The target is a putative two-component response regulator from Flavihumibacter, possibly a single domain of it: MEILERNIDKPAGGNMNRSFKVFLGEDDLDDQDFFKEAFESLDHDYEVSCFTNGKVLLEYLQRLDDSQLPSLIVLDYNLPLMNGSEILKMLAETNRYHKIPKLIWSTSSSPAFRKSCLENGAADYLVKPSDVDGLVRIGKKMKEYISH

The starting binder is a 70-residue miniprotein: GEALEQALAALAEIERLLDSGEIDPGAAARRLLYVAFPFRYAPDGDPEDRRQVRRVRRRVRRRVEERRRQ

Computed backbone of the complex, before any changes:
């Protein structure tokens, strides 16, 4: 079968070697691994960097040039010292991070946490799944927030 | 506990099947998730048991990635 050249609507396997950077704030090492596996297993064009607390994440962002900023920030609501909603407020203190979509990734389905996070600039609040199919679905949903 | 022993046995089996070529790396990766993810929520919840499963899971995952590159 002669290929109709794959149209550029989605370059084959992300073969332009573009790497979309994703920052994950998550202190649970198992959840870091599961996030990485779900997120990266769908597409090799993504690179996930993990941070165990909000302060380290914020300090790292400050050291980056604008061209190095991540395409997506995902935060566990339950981080030590500073919860996900508080980190969102800190990110909103400057216009520098305005275009980066920010998602919450949490074990809690609390409507109050959800409301607070959305009010403070989260694009979505996603509850951590209890099965593998849910994990894959969330990974796909998170990727929809990344601009190409 | 029993959940720990079951998880470690399942991980060892995945590694054996991968090494023997009986399953391909993609199949191994999927089975790895099905073992490790449910264990994360197992009732006995012992942090040391979780660390042990994580160490073994990470070793097996590295083997999976190596086989995908070769």
């Amino acid at each position: 079968m002669e290929i109709l050249e794959r149209n550029i609507d989605k370059p084959a396997g992300g073969n332009m070697n573009r790497s979309f950077k994703v920052f994950l704030g998550e202190d649970d090492l198992d959840d870091q691994d599961f996030f990485k596996e779900a997120f990266e297993s769908l597409d090799h064009d993504y690179e996930v960097s993990c941070f165990t607390n909000g302060k380290v994440l914020l300090e790292y962002l400050q050291r980056l040039d604008d061209s190095q900023l991540p395409s997506l920030i995902v935060l566990d609501y339950n981080l030590p010292l500073m919860n996900g909603s508080e980190i969102l407020k800190m990110l909103a203190e400057t216009n520098r991070y305005h275009k980066i979509p920010k998602l919450i990734w949490s074990t809690s389905s609390s409507p109050a946490f959800r409301k607070s996070c959305l009010e403070n600039g989260a694009a979505d609040y996603l509850v951590k799944p209890s099965d593998v199919d849910g994990l894959v679905r969330i990974g796909k949903k998170m990727k929809e927030y990344i601009s190409h | 506990g029993e959940a720990l022993e079951q998880a470690l046995a399942a991980l060892a089996e995945i590694e054996r099947l991968l090494d023997s070529g009986e399953i391909d790396p993609g199949a191994a990766a999927r089975r790895l998730l099905y073992v490790a993810f449910p264990f994360r929520y197992a009732p006995d919840g012992d942090p040391e048991d979780r660390r042990q499963v994580r160490r073994v899971r990470r070793r097996v995952r590295r083997r999976v990635e190596e086989r995908r590159r070769q």

The target site has an acidic stretch (D28, D30, D31, D33 and E37) beside a hydrophobic patch (F34, V132 and L135), bordered by a loop from K128 to D131. The binder faces it with helices 2 and 3. All structures and binding effects here are computed predictions, not measurements. Mutations are always in the binder, and each round is compared with the baseline, the best design so far.

## Round 1: R30V, Y34R and Y41R

In helix 2, R30 has no steady contact, Y34 packs on target V132 and hydrogen-bonds to D133, and Y41 grazes target D31 and P129. Are these mutations likely to harm binding?

No, they are likely beneficial, and all three enter the baseline. V30 stays out of contact, R34 keeps V132 and forms a salt bridge with D133, and R41 packs on S130 and pairs with D31, which binder R40 releases. Matching charges plausibly helps, though no single mutation can be credited.

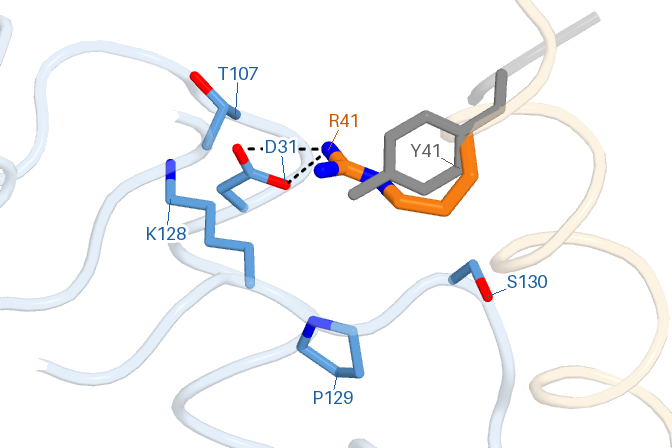
Y41R beside target D31 and K128 to S130, with the old side chain gray, the new one orange and target residues blue. Only one of the repeated predictions is pictured each time, with dashes for its possible hydrogen bonds; some don't hold up in repeat predictions, and the text doesn't count them.

## Round 2: F37I

F37 in helix 2 lies against target F34, L135 and P129 to V132. What is the expected effect of isoleucine here?

It is expected to enhance binding greatly, and I37 joins the baseline. It retains target F34, S130, D131 and L135. Binder R34 loses its salt bridge, but R41 gains packing on K128 and a hydrogen bond to the P129 backbone. The smaller hydrophobic side chain may let the helix settle better against the loop.

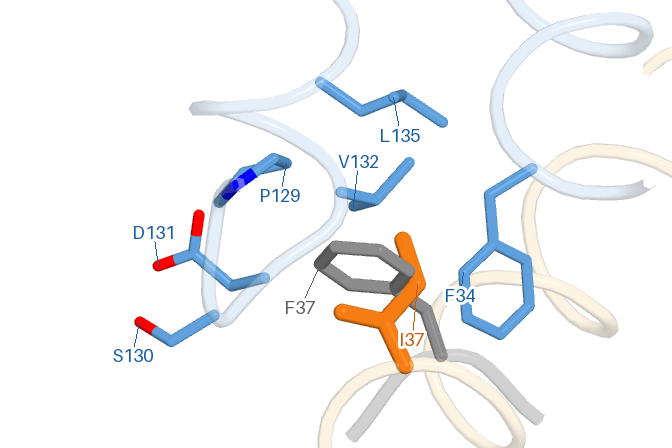
F37I among target F34, P129 to V132 and L135.

## Round 3: R34A, R40L and R50Q

R34 rests on target V132. R40, also in helix 2, pairs with target D28 and packs on D30 and F34, while R50 in helix 3 skims D30. Do these mutations make a weaker binder?

Yes, a much weaker one is predicted. A34 only brushes V132, L40 keeps just D30, and Q50 has no lasting contact. Binder R57 also loses its salt bridge to D30. Removing positive charge opposite an acidic surface probably contributes.

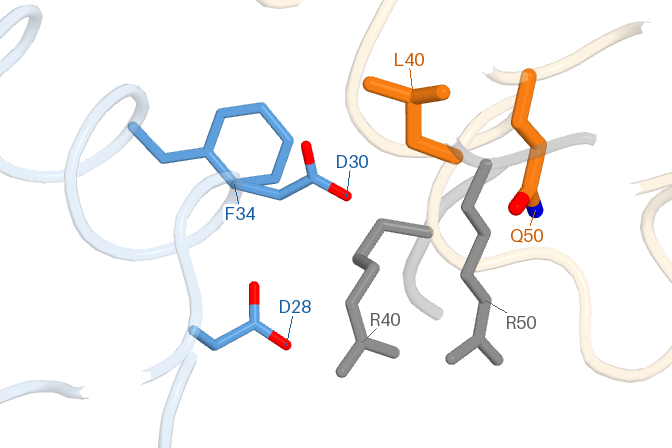
R40L and R50Q near target D28, D30 and F34.

## Round 4: R68T

R68, near the end of helix 3, makes no steady target contact. Is R68T a gain, a loss or neutral for binding?

It is a large predicted loss. T68 makes no steady contact either. Binder R41 gives up target D31, while R40 and R50 gain salt bridges, so the contacts offer no clear explanation.

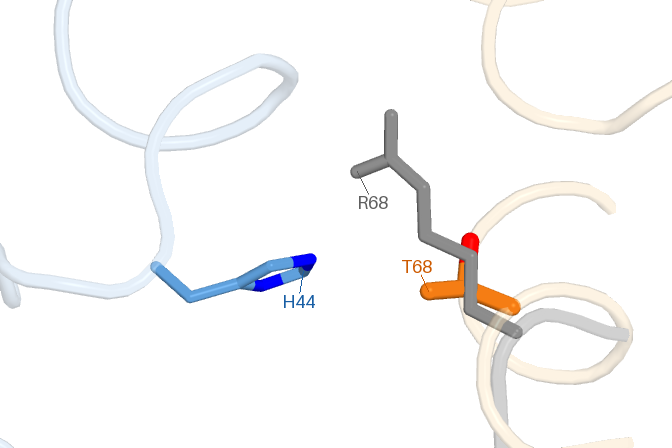
R68T near target H44, with the old binder laid onto the new pose.

## Round 5: A36P

A36 sits within helix 2, against target F34. What is the binding outcome of A36P?

The prediction is a steep reduction, with no reliable bound arrangement. Proline lacks the backbone NH that a helix needs for hydrogen bonding, so it may distort this contact helix.

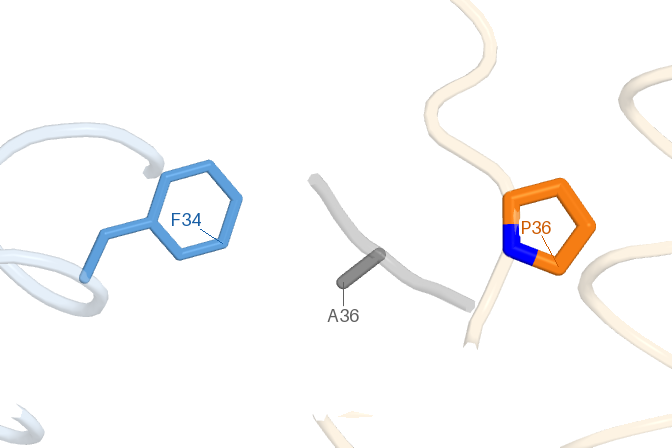
A36P beside target F34, with the variant laid onto the earlier pose.

## Round 6: R34L

Binder R34 packs against target V132. Is leucine here deleterious to binding?

Yes, it is predicted to be strongly deleterious, and the complex cannot be modelled with confidence. Leucine might seem a natural partner for valine, but target D133 is adjacent, and a long, positive side chain may suit this edge better.

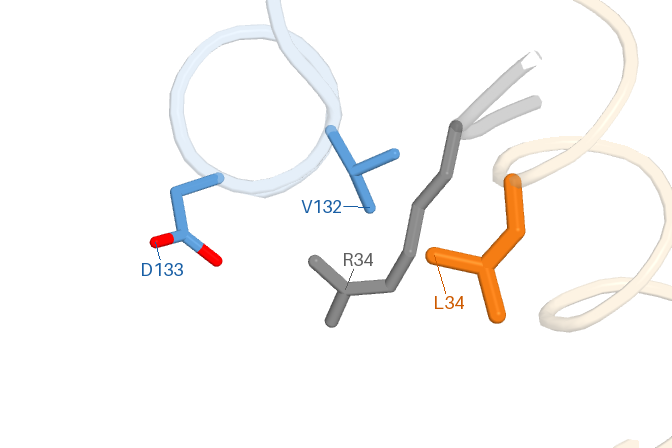
R34L beside target V132 and D133.

## Round 7: R41E

R41 pairs with target D31, packs on K128 and S130, and hydrogen-bonds to the P129 backbone. Is reversing its charge likely to be harmful?

Yes, it is likely very harmful. No dependable pose emerges. Glutamate would be expected to repel D31, and it cannot donate the hydrogen bond.

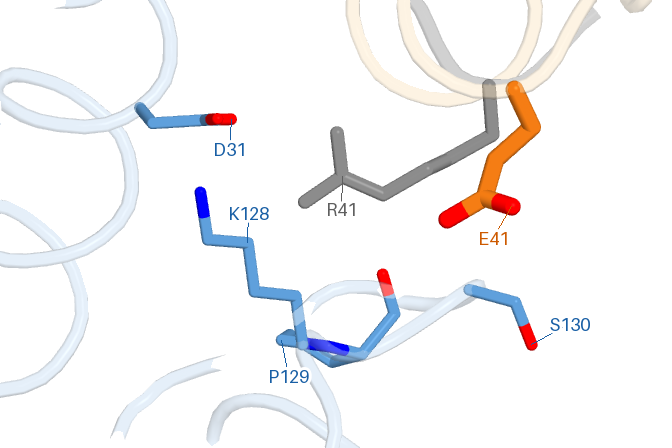
R41E near target D31 and K128 to S130.

## Round 8: R34Y, R40I and R54H

R34 touches target V132, and R40 touches D28, D30 and F34. R54 in helix 3 lies on target L29 and forms a salt bridge with D30. What effect is expected from replacing all three?

Binding is expected to diminish sharply, and the binder's placement becomes uncertain. Losing salt bridges to both D28 and D30 is a plausible cause, but the mutations cannot be separated.

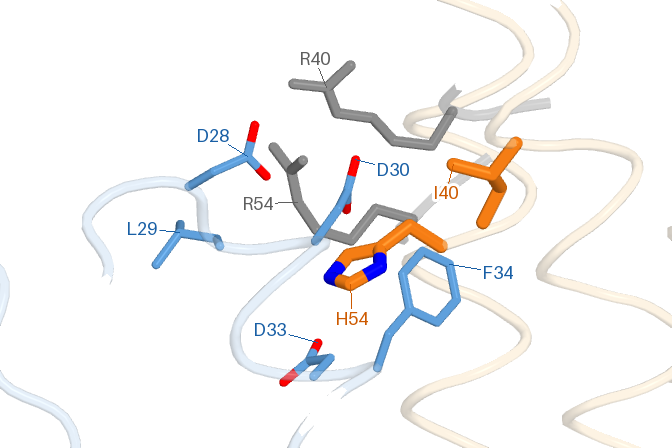
R54H and R40I near target D28 to D30, D33 and F34.

## Round 9: R68N

The baseline's R68 has no regular partner on the target. Does asparagine here weaken binding?

Yes, the modelled binding is far weaker, without a convincing pose. As with threonine, no lost direct contact accounts for it. Arginine may supply long-range attraction or stabilize its own helix.

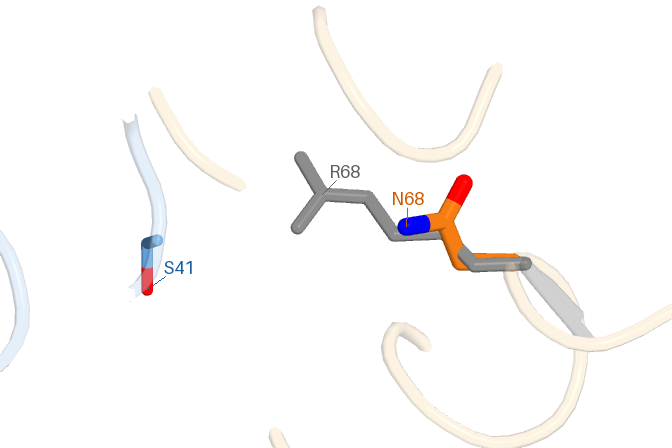
R68N near target S41, with the variant laid onto the earlier pose.

## Round 10: R40N, R50K and R57N

R40 links target D28, D30 and F34, and R50 grazes D30. R57 in helix 3 forms salt bridges with target D30 and D33. Is this variant a gain, a loss or neutral?

It is a heavy predicted loss. N40 still packs on target D30 and F34 and hydrogen-bonds to D30, but misses D28. K50 and N57 hold no steady contacts, and binder E65 approaches the like-charged target E37. Short, neutral asparagines seem poor substitutes for these salt bridges.

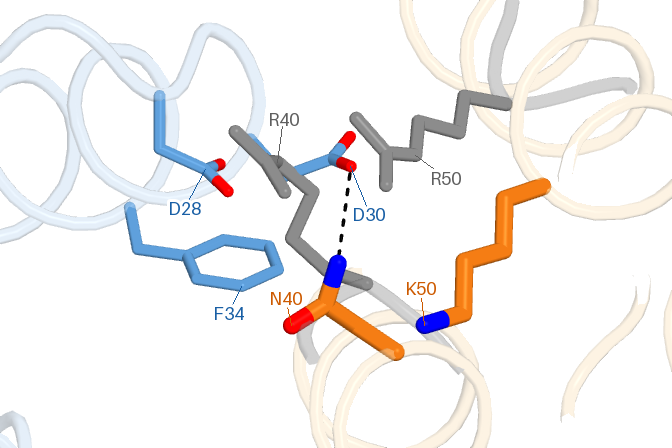
R40N and R50K near target D28, D30 and F34.

## Round 11: R41Q

R41 connects target D31 with K128, P129 and S130. What is the binding outcome of glutamine here?

A large reduction is predicted, with no trustworthy pose. Glutamine carries no negative charge, so repulsion is probably not the whole story for R41E. Arginine's positive charge and reach both appear useful.

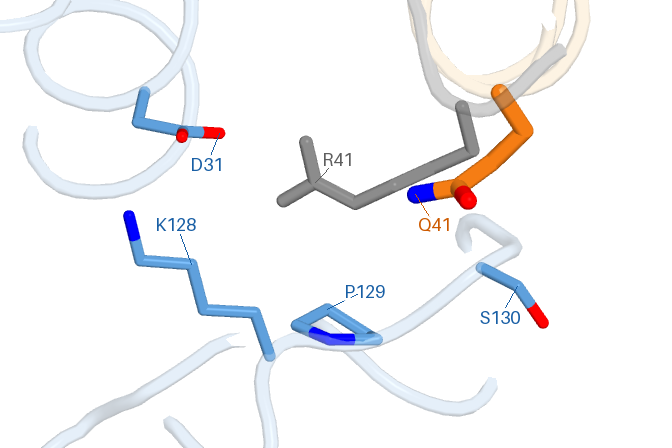
R41Q near target D31 and K128 to S130, with the variant laid onto the earlier pose.

## Round 12: R68D

R68 stays largely clear of the target. Is an acidic residue here deleterious?

Yes, severely so in the prediction. The binder shifts, D68 brushes target L42, and R41 leaves K128, although R40 and R50 gain salt bridges. All three replacements of R68 reduce positive charge, which fits a long-range electrostatic role without proving one.

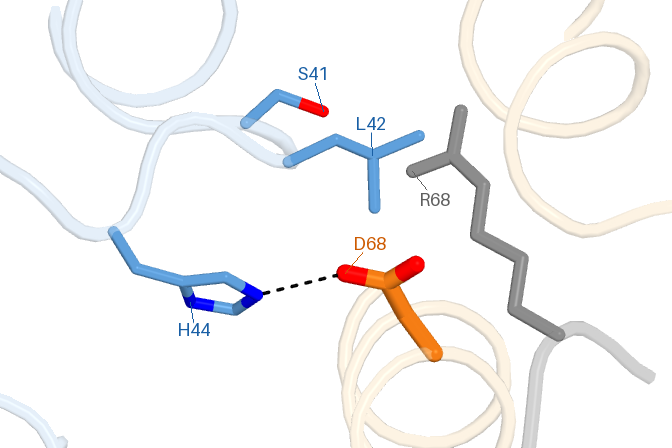
R68D near target S41, L42 and H44.

## Round 13: R40F

R40 combines a salt bridge to target D28 with packing on D30 and F34. Is phenylalanine likely to be harmful?

Yes, it is likely very harmful. F40 preserves the packing but loses the salt bridge. Binder R50 picks up D28 and D30, while R57 abandons D30 and D33 for E37. This single mutation suggests that packing cannot replace arginine's charge here.

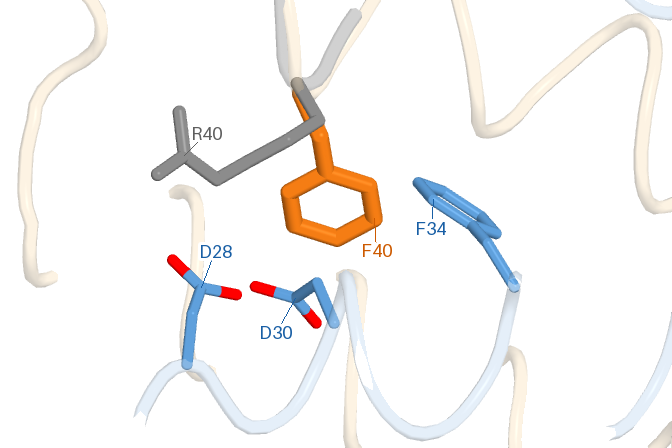
R40F beside target D28, D30 and F34.

## Round 14: P38Q, R41K and R54Q

P38 in helix 2 skims target S130, R41 holds D31 and the adjoining loop, and R54 contacts L29 and D30. What is the expected effect of these mutations?

They are expected to diminish binding greatly, leaving the pose unresolved. Lysine keeps the charge but has fewer hydrogen-bond donors, and Q54 cannot form a salt bridge. Any of the three changes could be responsible.

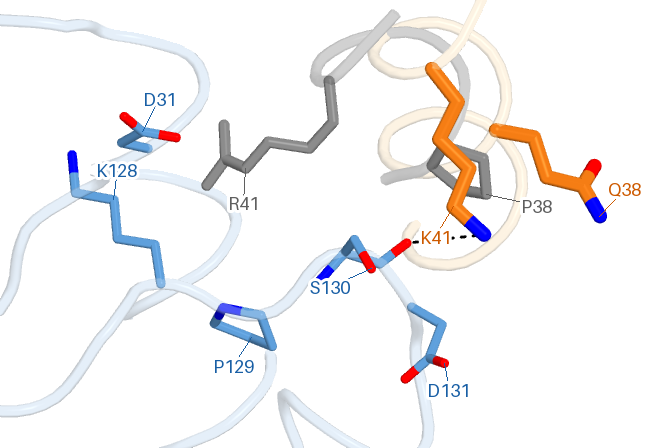
R41K and P38Q near target D31 and K128 to D131.

## Round 15: P38N, R58L and R61N

P38 lightly touches target S130. In helix 3, R58 pairs with target D33 and R61 with E37. Does this set make a weaker binder?

Yes, a far weaker one is predicted, with no credible placement. Neutralizing both arginines probably removes attraction along the acidic helix, though the proline change may also matter.

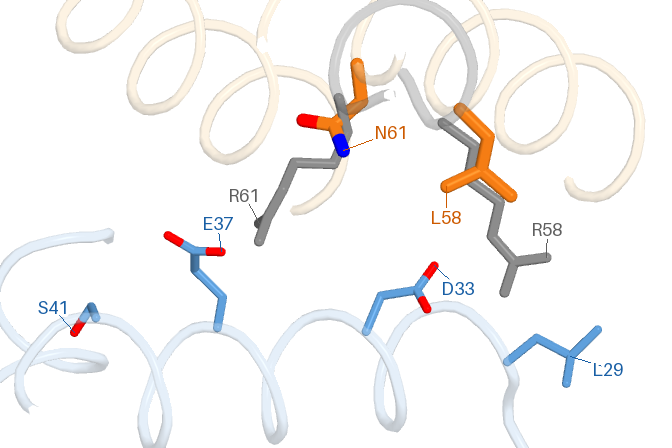
R61N and R58L near target L29, D33, E37 and S41.

## Round 16: R57Y, R58M and R61H

R57 forms salt bridges with target D30 and D33, R58 with D33, and R61 with E37. Is replacing them a gain, a loss or neutral?

It is a major computed loss. Y57 grazes target D33 and F34, M58 packs on D33, and H61 hydrogen-bonds to E37. Binder R54 gains a salt bridge to D33, but E65 nears the like-charged E37. Neutral contacts apparently do not make up for the missing charges.

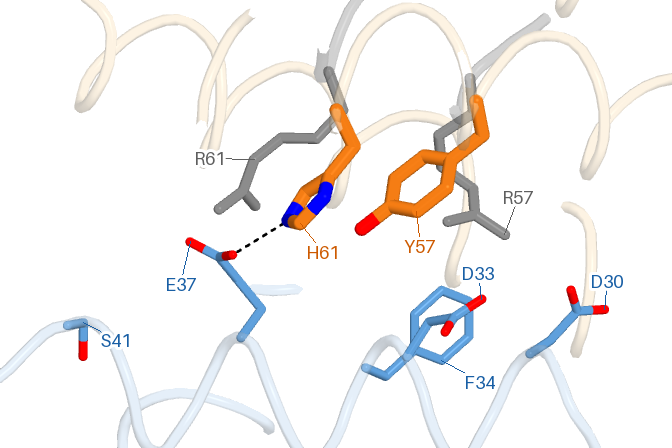
R57Y and R61H near target D30, D33, F34 and E37.

## Round 17: R61K

R61 makes a salt bridge with target E37. What is the binding outcome of lysine here?

An improvement is predicted, and K61 enters the baseline. The salt bridge persists, so the contacts do not explain why lysine does better.

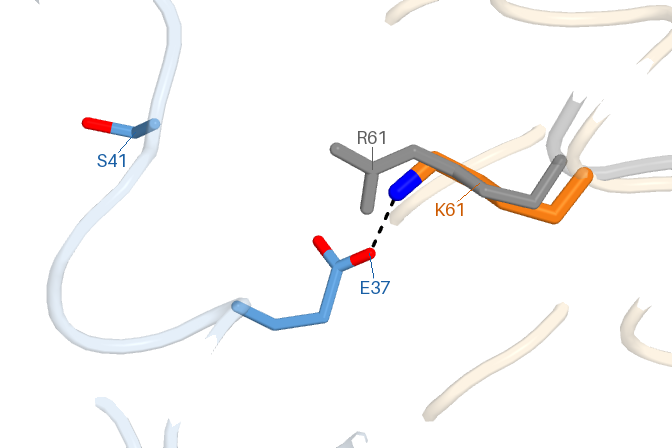
R61K near target E37 and S41.

## What the target wants

The best design carries R30V, Y34R, F37I, Y41R and R61K, and is predicted to bind far better than the start, with a confidently modelled interface: GEALEQALAALAEIERLLDSGEIDPGAAAVRLLRVAIPFRRAPDGDPEDRRQVRRVRRRVKRRVEERRRQ

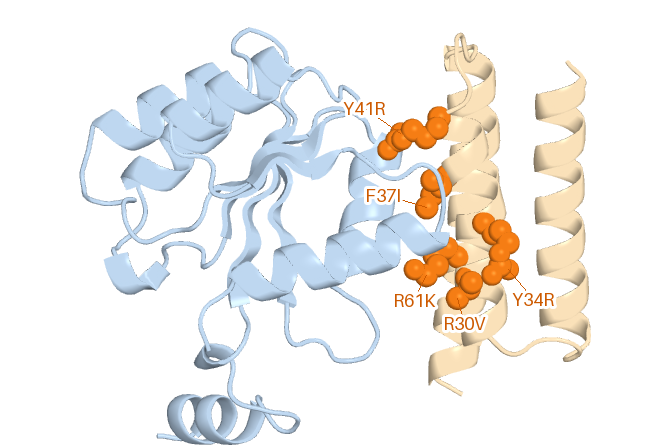
The final complex, with the target pale blue, the binder pale orange and side chains that differ from the start as orange spheres.

The predictions favor a compact hydrophobic center surrounded by positive charge. Binder L33, A36 and I37 cover the patch around target F34, V132 and L135, with isoleucine preferred over phenylalanine at 37. Arginine suits position 40, reaching target D28, and position 41, joining D31 to the P129 backbone. In helix 3, R54, R57 and R58 meet target D30 and D33, although they were only replaced in combinations. Lysine is favored at 61, opposite target E37.

The predictions argue against proline at 36, leucine at 34, and neutral or acidic replacements for the interface arginines. They also favor keeping R68, even though it has no steady contact with the target.